The starting design was an 80-residue minibinder directed against the Gag protein of Clathrus columnatus, represented here by what may be a single domain. Every structure was computed, and all statements about binding are inferences from those models, with no measurements behind them.

Target: MWIQSMFPRADNNRLKGEQNWLPWAQTMKDLLENISLWKIIMGEEPKPSPKSPEFEIWKAKDSYIRIAYSQCVKQEIIPKLAGLDEKQAWDLMENEFKQSGTGSIVY

Starting design: SEEEELRKFLKSLKKFVKNARKNGNYRMSEEELEELFEGADELFMSVIKAADKDGKGKKAVKLLLEVLEIVEEIVEKSFV

A model of the two together, with the target as the first chain:
């Protein structure tokens, strides 16, 4: 209950962009790690062959993570994740939001 | 049983989605959404933990996938 209820679903806690990437990403990592889903995002549990007995379990994990992302980001981000699996979606958000917040002031 | 709970949850979701597709309205109250996600979270954790441990519950995993597909549809289409 704690773990699932701690996902940042409230409007003011959702990923908005580079301004709150770091605390949001840390929160998501801690929660997903607590329920043993962070390894799949890190690529340590690779996508199995569709023929393997592990595929349906992986697919359920993938679907759950993608639903969690959709609940935990602002609405404008959701379309960017369409068609991506859980790792691709994480990598897209990391690439788009992680770097800009530290180097945006250029003169 | 997990299968029996999954079938009940899935039946309720299918009824909601059938009506939502017909009338174009996927809106849920904040309380209804919270119940949806809590129910889905509980079923996911129960089924996946058992499947990871000894690879059993293949039918429950298939039912869980059906549940998650509908939840994804609701989340995707609940925007106004």

The binder lay with its second and third helices against a mostly helical site. From helix 2, Phe44 packed against target Leu37, Lys61 and Tyr64, while Asp41 formed a salt bridge with target Arg9 and a hydrogen bond to target Tyr64. From helix 3, Leu65, Leu68 and Val71 covered the target stretch from Glu56 to Ile67, and Phe79 reached target Gln75 and Ile78. All substitutions below were made in the binder.

## Variant 1

Val17→Ala/Met45→Phe left predicted binding essentially unchanged. Position 17, in helix 1, had no steady target contact in either form. Phe45 kept the methionine's contact with target Ile35 and added Ile3 and Tyr64, but this wider packing brought no evident benefit. The starting design remained the running best.

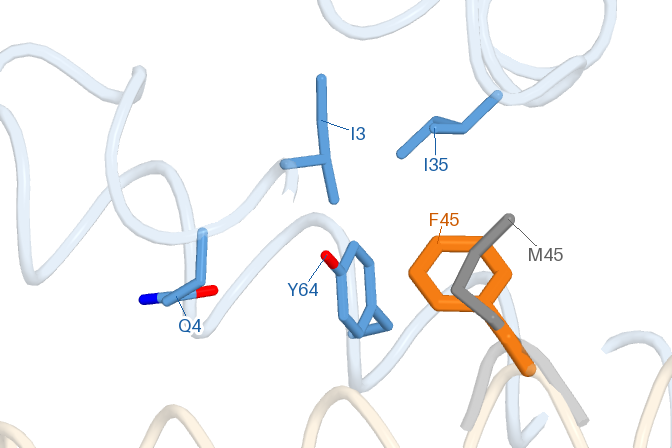
Met45→Phe beside target Ile3, Ile35 and Tyr64, with the old side chain gray, the new one orange and target residues blue. Only one of the repeated predictions is pictured each time, with dashes for its possible hydrogen bonds; the text follows the consensus of the predictions, so the two can differ.

## Variant 2

Asp41→Gln/Leu65→Val was predicted to improve binding and became the running best. Gln41 gave up the salt bridge to target Arg9 but kept the hydrogen bond to Tyr64. The shorter Val65 stayed against target Lys59 and Ala60 while releasing Glu56. Binder Phe37 and Phe44 gained packing, suggesting that the helices had settled more closely, although neither substitution could be credited alone.

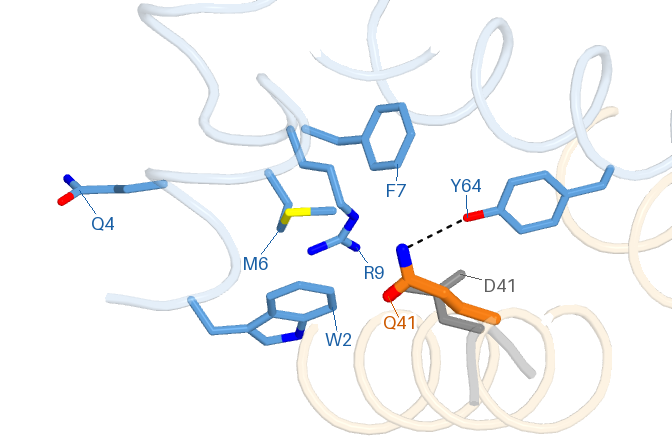
Asp41→Gln near target Gln4, Arg9 and Tyr64.

## Variant 3

With Phe37→Leu/Ser46→Ile, predicted binding held level, and the pair was not kept. Phe37 had contacted a broad target patch including Phe7, Tyr64 and Ile67, whereas leucine touched only Gln4 and Gln71. Position 46 remained off the interface. The aromatic ring therefore seemed dispensable.

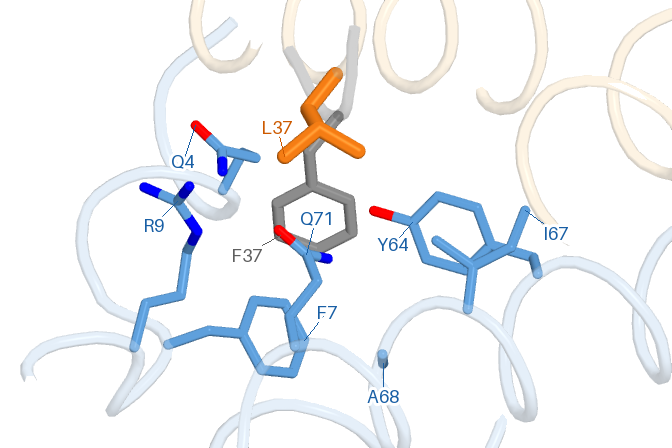
Phe37→Leu among target Gln4, Phe7, Tyr64 and Gln71.

## Variant 4

Gln41→Ala/Phe79→Tyr made no appreciable difference to predicted binding and was set aside. Alanine still packed against target Tyr64 but could not hydrogen-bond to it, implying that this bond was not essential. Tyr79 met target Gln75 and Ile78 just as phenylalanine had.

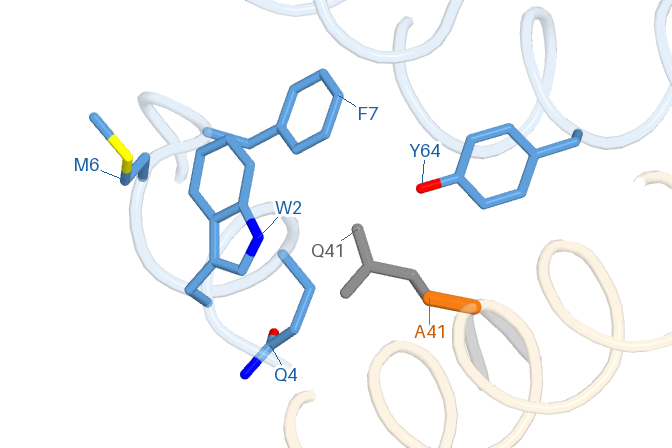
Gln41→Ala near target Gln4 and Tyr64.

## Variant 5

Predicted binding was again about the same for Phe37→Ala/Glu76→Phe, so Variant 2 stayed the running best. Ala37 retained only target Gln71. In helix 3, Phe76 extended the glutamate's contact with target Ile78 to Arg66, Ser70, Leu81 and Ala82. A gain at one end of the interface may have offset a loss at the other, or both may have mattered little.

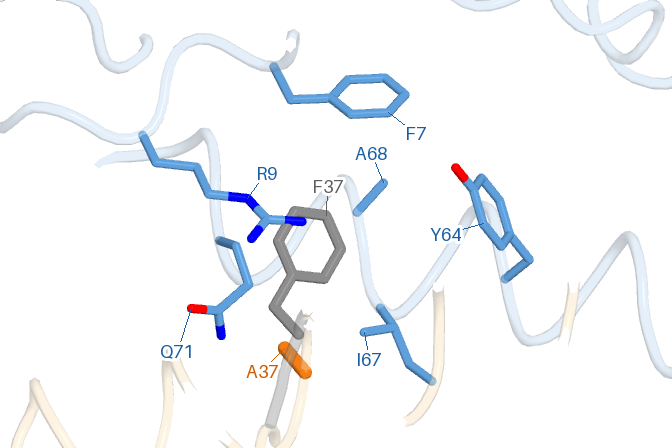
Phe37→Ala facing target Phe7, Tyr64, Ile67 and Gln71.

## Variant 6

Glu72→His/Phe79→Gln improved predicted binding and was carried forward. His72 packed against target Arg66 and Ile67, without the glutamate's salt bridge to Arg66. Gln79 retained target Gln75 and Ile78, and binder Glu34 gained contact with target Arg9. A polar amide may suit the exposed end of a helix, but the contacts did not clearly account for the improvement.

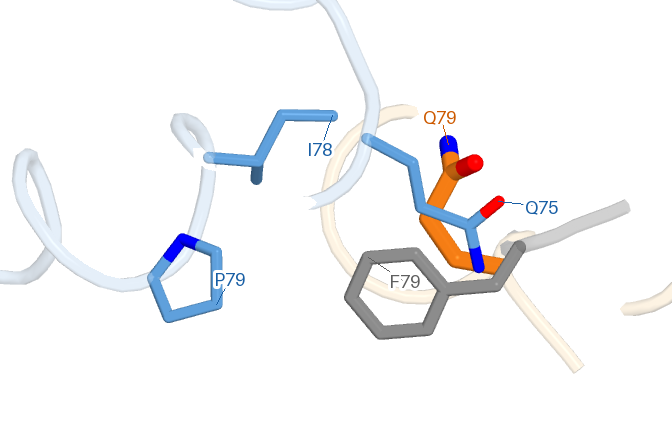
Phe79→Gln beside target Gln75 and Ile78.

## Variant 7

Glu30→Ala/Glu42→His had a neutral effect on predicted binding and was dropped. Ala30 lost the salt bridge to target Arg9, and neither residue at position 42 made steady contact. This ion pair probably contributed little, as is common where water competes for both charges.

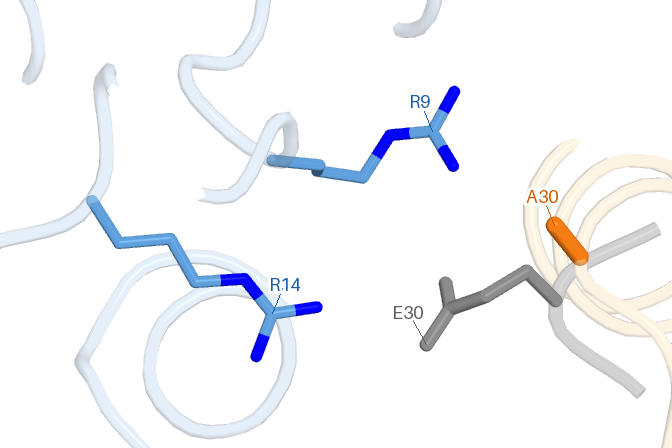
Glu30→Ala near target Arg9 and Arg14.

## Variant 8

Glu38→Tyr/Glu69→Pro was predicted to impair binding and was discarded. Tyr38 kept the glutamate's packing against target Gln4, adding a backbone hydrogen bond there and contact with Arg9. Position 69 only grazed the target before and after. Proline lacks the amide hydrogen needed within a helix, so distortion of helix 3 was a plausible, though unisolated, cause.

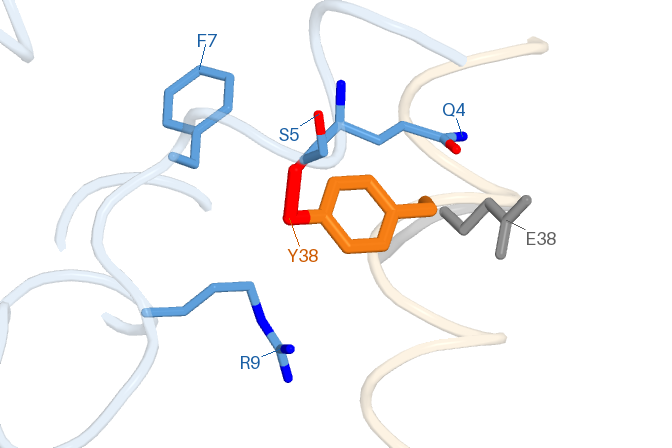
Glu38→Tyr beside target Gln4 and Arg9.

## Variant 9

Val61→Phe/Gln79→Ser neither improved nor impaired predicted binding, leaving Variant 6 in place. The larger Phe61 found no partners beyond target Glu56 and Ile57. Ser79 lost target Ile78 but formed a backbone hydrogen bond with Gln75. Both positions appeared tolerant of a change in size.

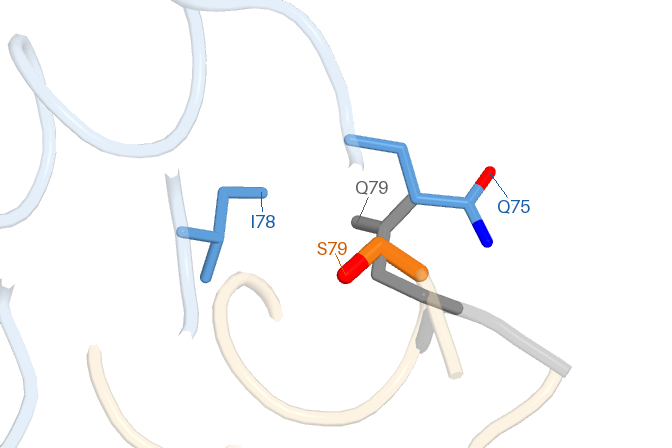
Gln79→Ser near target Gln75 and Ile78.

## Variant 10

For Leu33→Met/Lys62→Met, the binding prediction scarcely moved, and the running best stood. Met33 turned a glancing contact with target Gln71 into steady packing, while Met62 largely withdrew from target Glu56, which lysine had touched. Both were minor adjustments at the margins of the site.

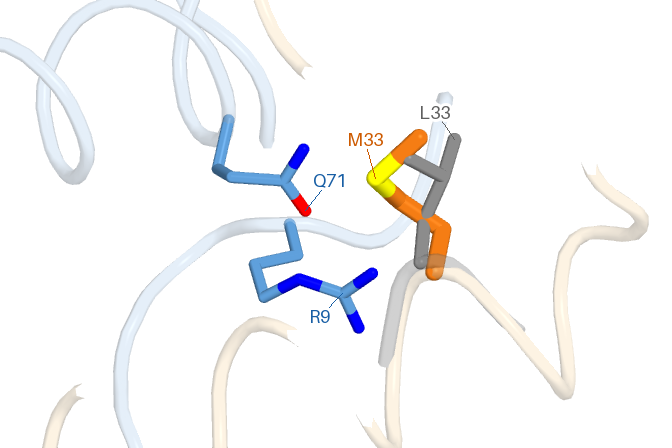
Leu33→Met near target Arg9 and Gln71.

## Variant 11

Ile48→Val/Gln79→Phe matched the running best in predicted binding and was not adopted. Val48 packed against target Ile57, which isoleucine had only brushed. The restored Phe79 added target Arg14 to Gln75 and Ile78. Its return without a penalty hinted that His72 had mattered more than Gln79 in Variant 6, although Val48 complicated the comparison.

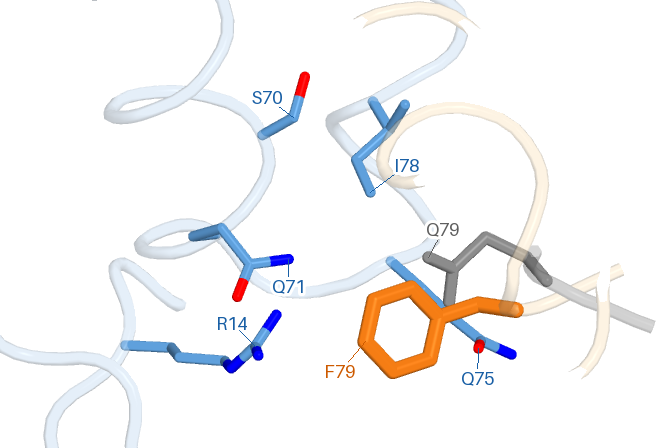
Gln79→Phe among target Arg14, Gln75 and Ile78.

## Variant 12

Glu30→Tyr/Leu33→Met produced no clear shift in predicted binding and was also set aside. Tyr30 replaced the salt bridge to target Arg9 with faint contact there and at Ala10. Met33, like leucine, merely skimmed target Arg9 and Gln71. Once more, the ion pair seemed optional.

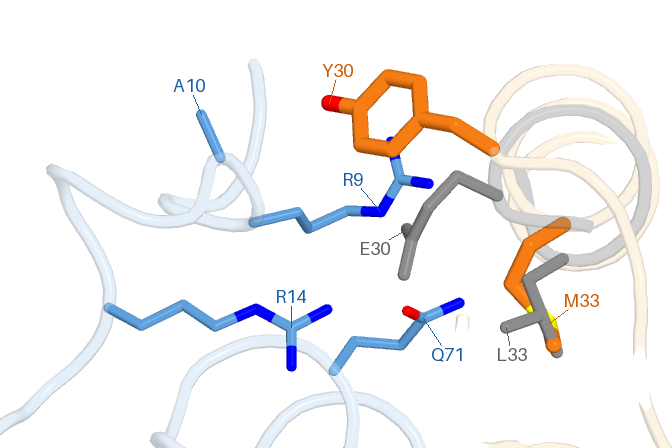
Glu30→Tyr/Leu33→Met near target Arg9, Ala10 and Gln71.

## Variant 13

Glu34→Ile/Leu68→Tyr was predicted to impair binding severely and was rejected. Ile34 loosened a peripheral contact with target Arg9. Leu68 had nestled among target Ala60, Ser63, Tyr64 and Ile67, but tyrosine retained only Ser63. The likelier explanation was that a large, hydroxyl-bearing ring did not fit this mainly nonpolar hollow.

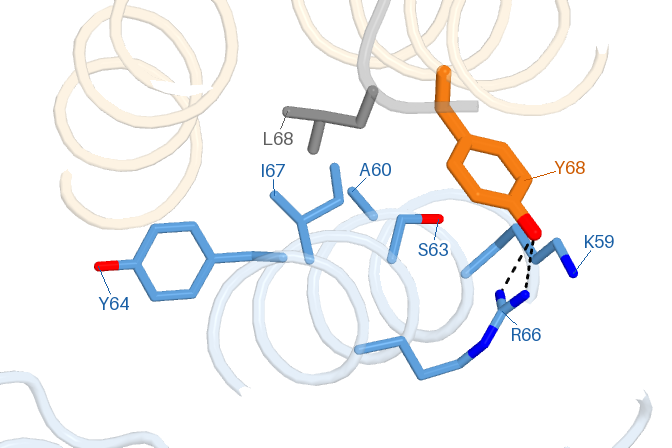
Leu68→Tyr opposite target Ala60, Ser63, Tyr64 and Ile67.

## Variant 14

An improvement in binding was predicted for Phe37→Leu/Glu76→Val, which became the running best. Leu37 kept target Gln4, Arg9 and Gln71 while surrendering the ring's other contacts. Val76 packed against target Ile78, which glutamate had only grazed. Since Leu37 had brought no gain in Variant 3, the new hydrophobic pairing may have been responsible, but the backgrounds differed.

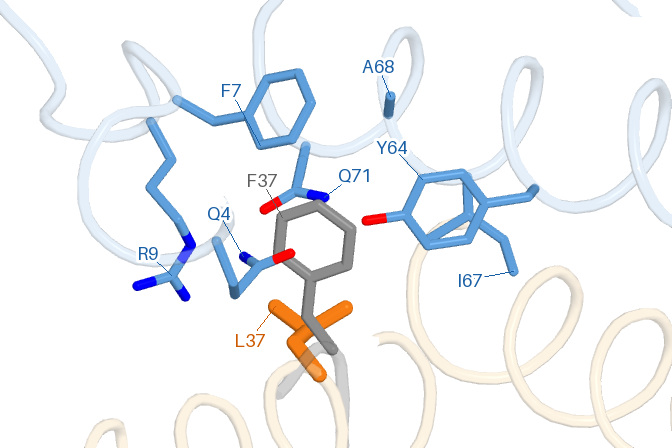
Phe37→Leu among target Gln4, Arg9, Tyr64 and Gln71.

## Variant 15

Val65→Phe/His72→Ala impaired predicted binding and was not retained. Phe65 kept target Lys59 but traded Ala60 for Ser63, and binder Phe44 also lost target Ala60. Ala72 still touched target Ile67 but lacked the histidine's packing against Arg66 and its hydrogen bond to Ser70. Crowding at position 65, lost contacts at position 72, or both could have been responsible.

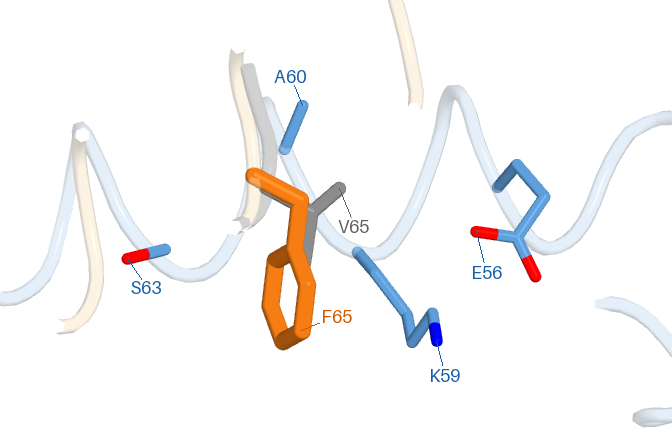
Val65→Phe beside target Lys59, Ala60 and Ser63.

## Variant 16

Leu68→Ala/Val75→Ala caused a large drop in predicted binding, so Variant 14 remained the running best. Ala68 barely reached the hollow that leucine had filled, and Ala75 lost the valine's firm packing against target Ser70 and Gln71. The binder shifted, and helix 2 lost contacts with target Gln4 and Arg9. Together with Variant 13, this suggested that position 68 needed a close fit.

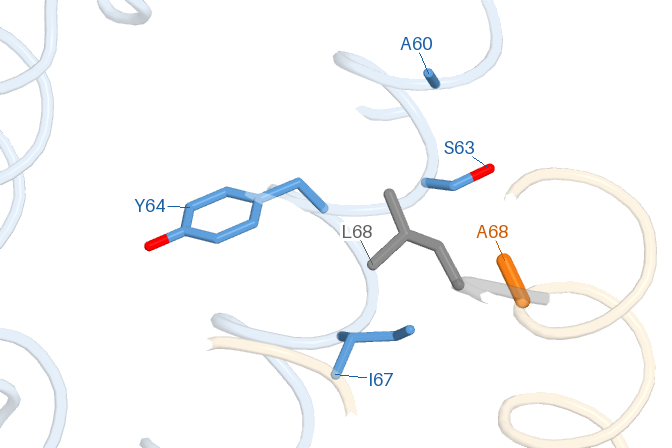
Leu68→Ala opposite target Ala60, Ser63, Tyr64 and Ile67.

## Variant 17

Glu30→Asp/Ala51→Leu gave much the same predicted binding and was not carried forward. The shorter Asp30 no longer bridged to target Arg9. Leu51 touched target Ile57, as alanine had, and its extra bulk reached nothing new.

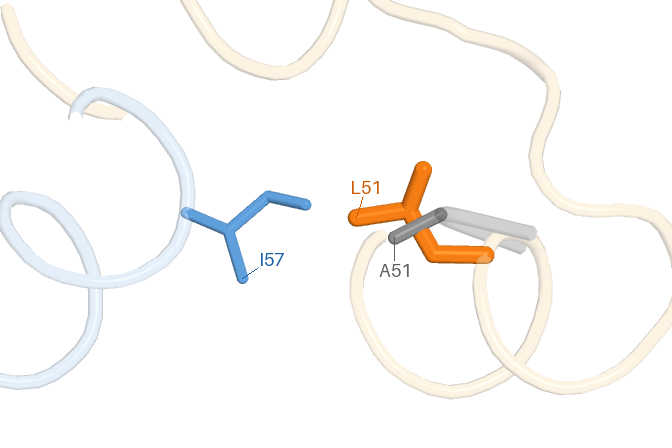
Ala51→Leu beside target Ile57.

## The resulting design

The best design overall was Variant 14, carrying Phe37→Leu/Asp41→Gln/Leu65→Val/Glu72→His/Glu76→Val/Phe79→Gln. Its interface was modelled with confidence, and it was predicted to bind far better than the starting design.

Final design: SEEEELRKFLKSLKKFVKNARKNGNYRMSEEELEELLEGAQELFMSVIKAADKDGKGKKAVKLLVEVLEIVHEIVVKSQV

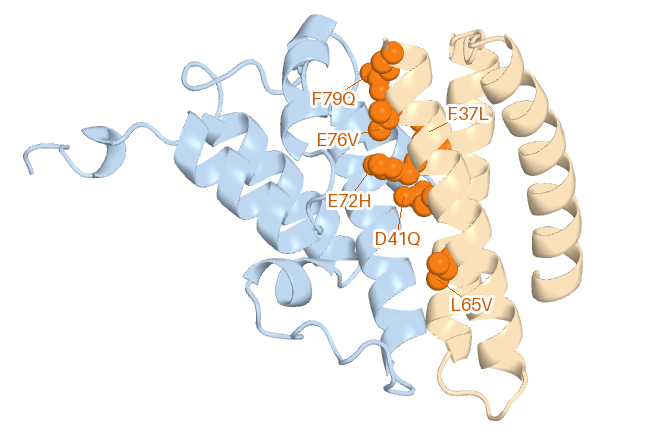
The whole final complex, with the target pale blue, the binder pale orange and side chains that differ from the start as orange spheres.

The predictions favored close, mostly aliphatic packing along the target helix bearing Ala60, Tyr64 and Ile67. Binder Leu68 appeared to be the anchor, flanked by a compact Val65 and by Val71 and Val75. Binder Phe44 packed against the same helix, although neither it nor Val71 was varied. The favored combinations also placed histidine at position 72 against target Arg66 and Ser70, valine at position 76 against target Ile78, and neutral glutamine at position 41 beside target Tyr64.

Binder positions 30, 37 and 79 tolerated varied side chains, and neither salt bridges to target Arg9 nor extra bulk at the margins offered a clear predicted advantage. The changes to avoid, each seen only as part of a pair, were chiefly enlarging or shrinking Leu68, followed by trimming Val75 or His72, placing an aromatic ring at position 65, and putting proline within helix 3.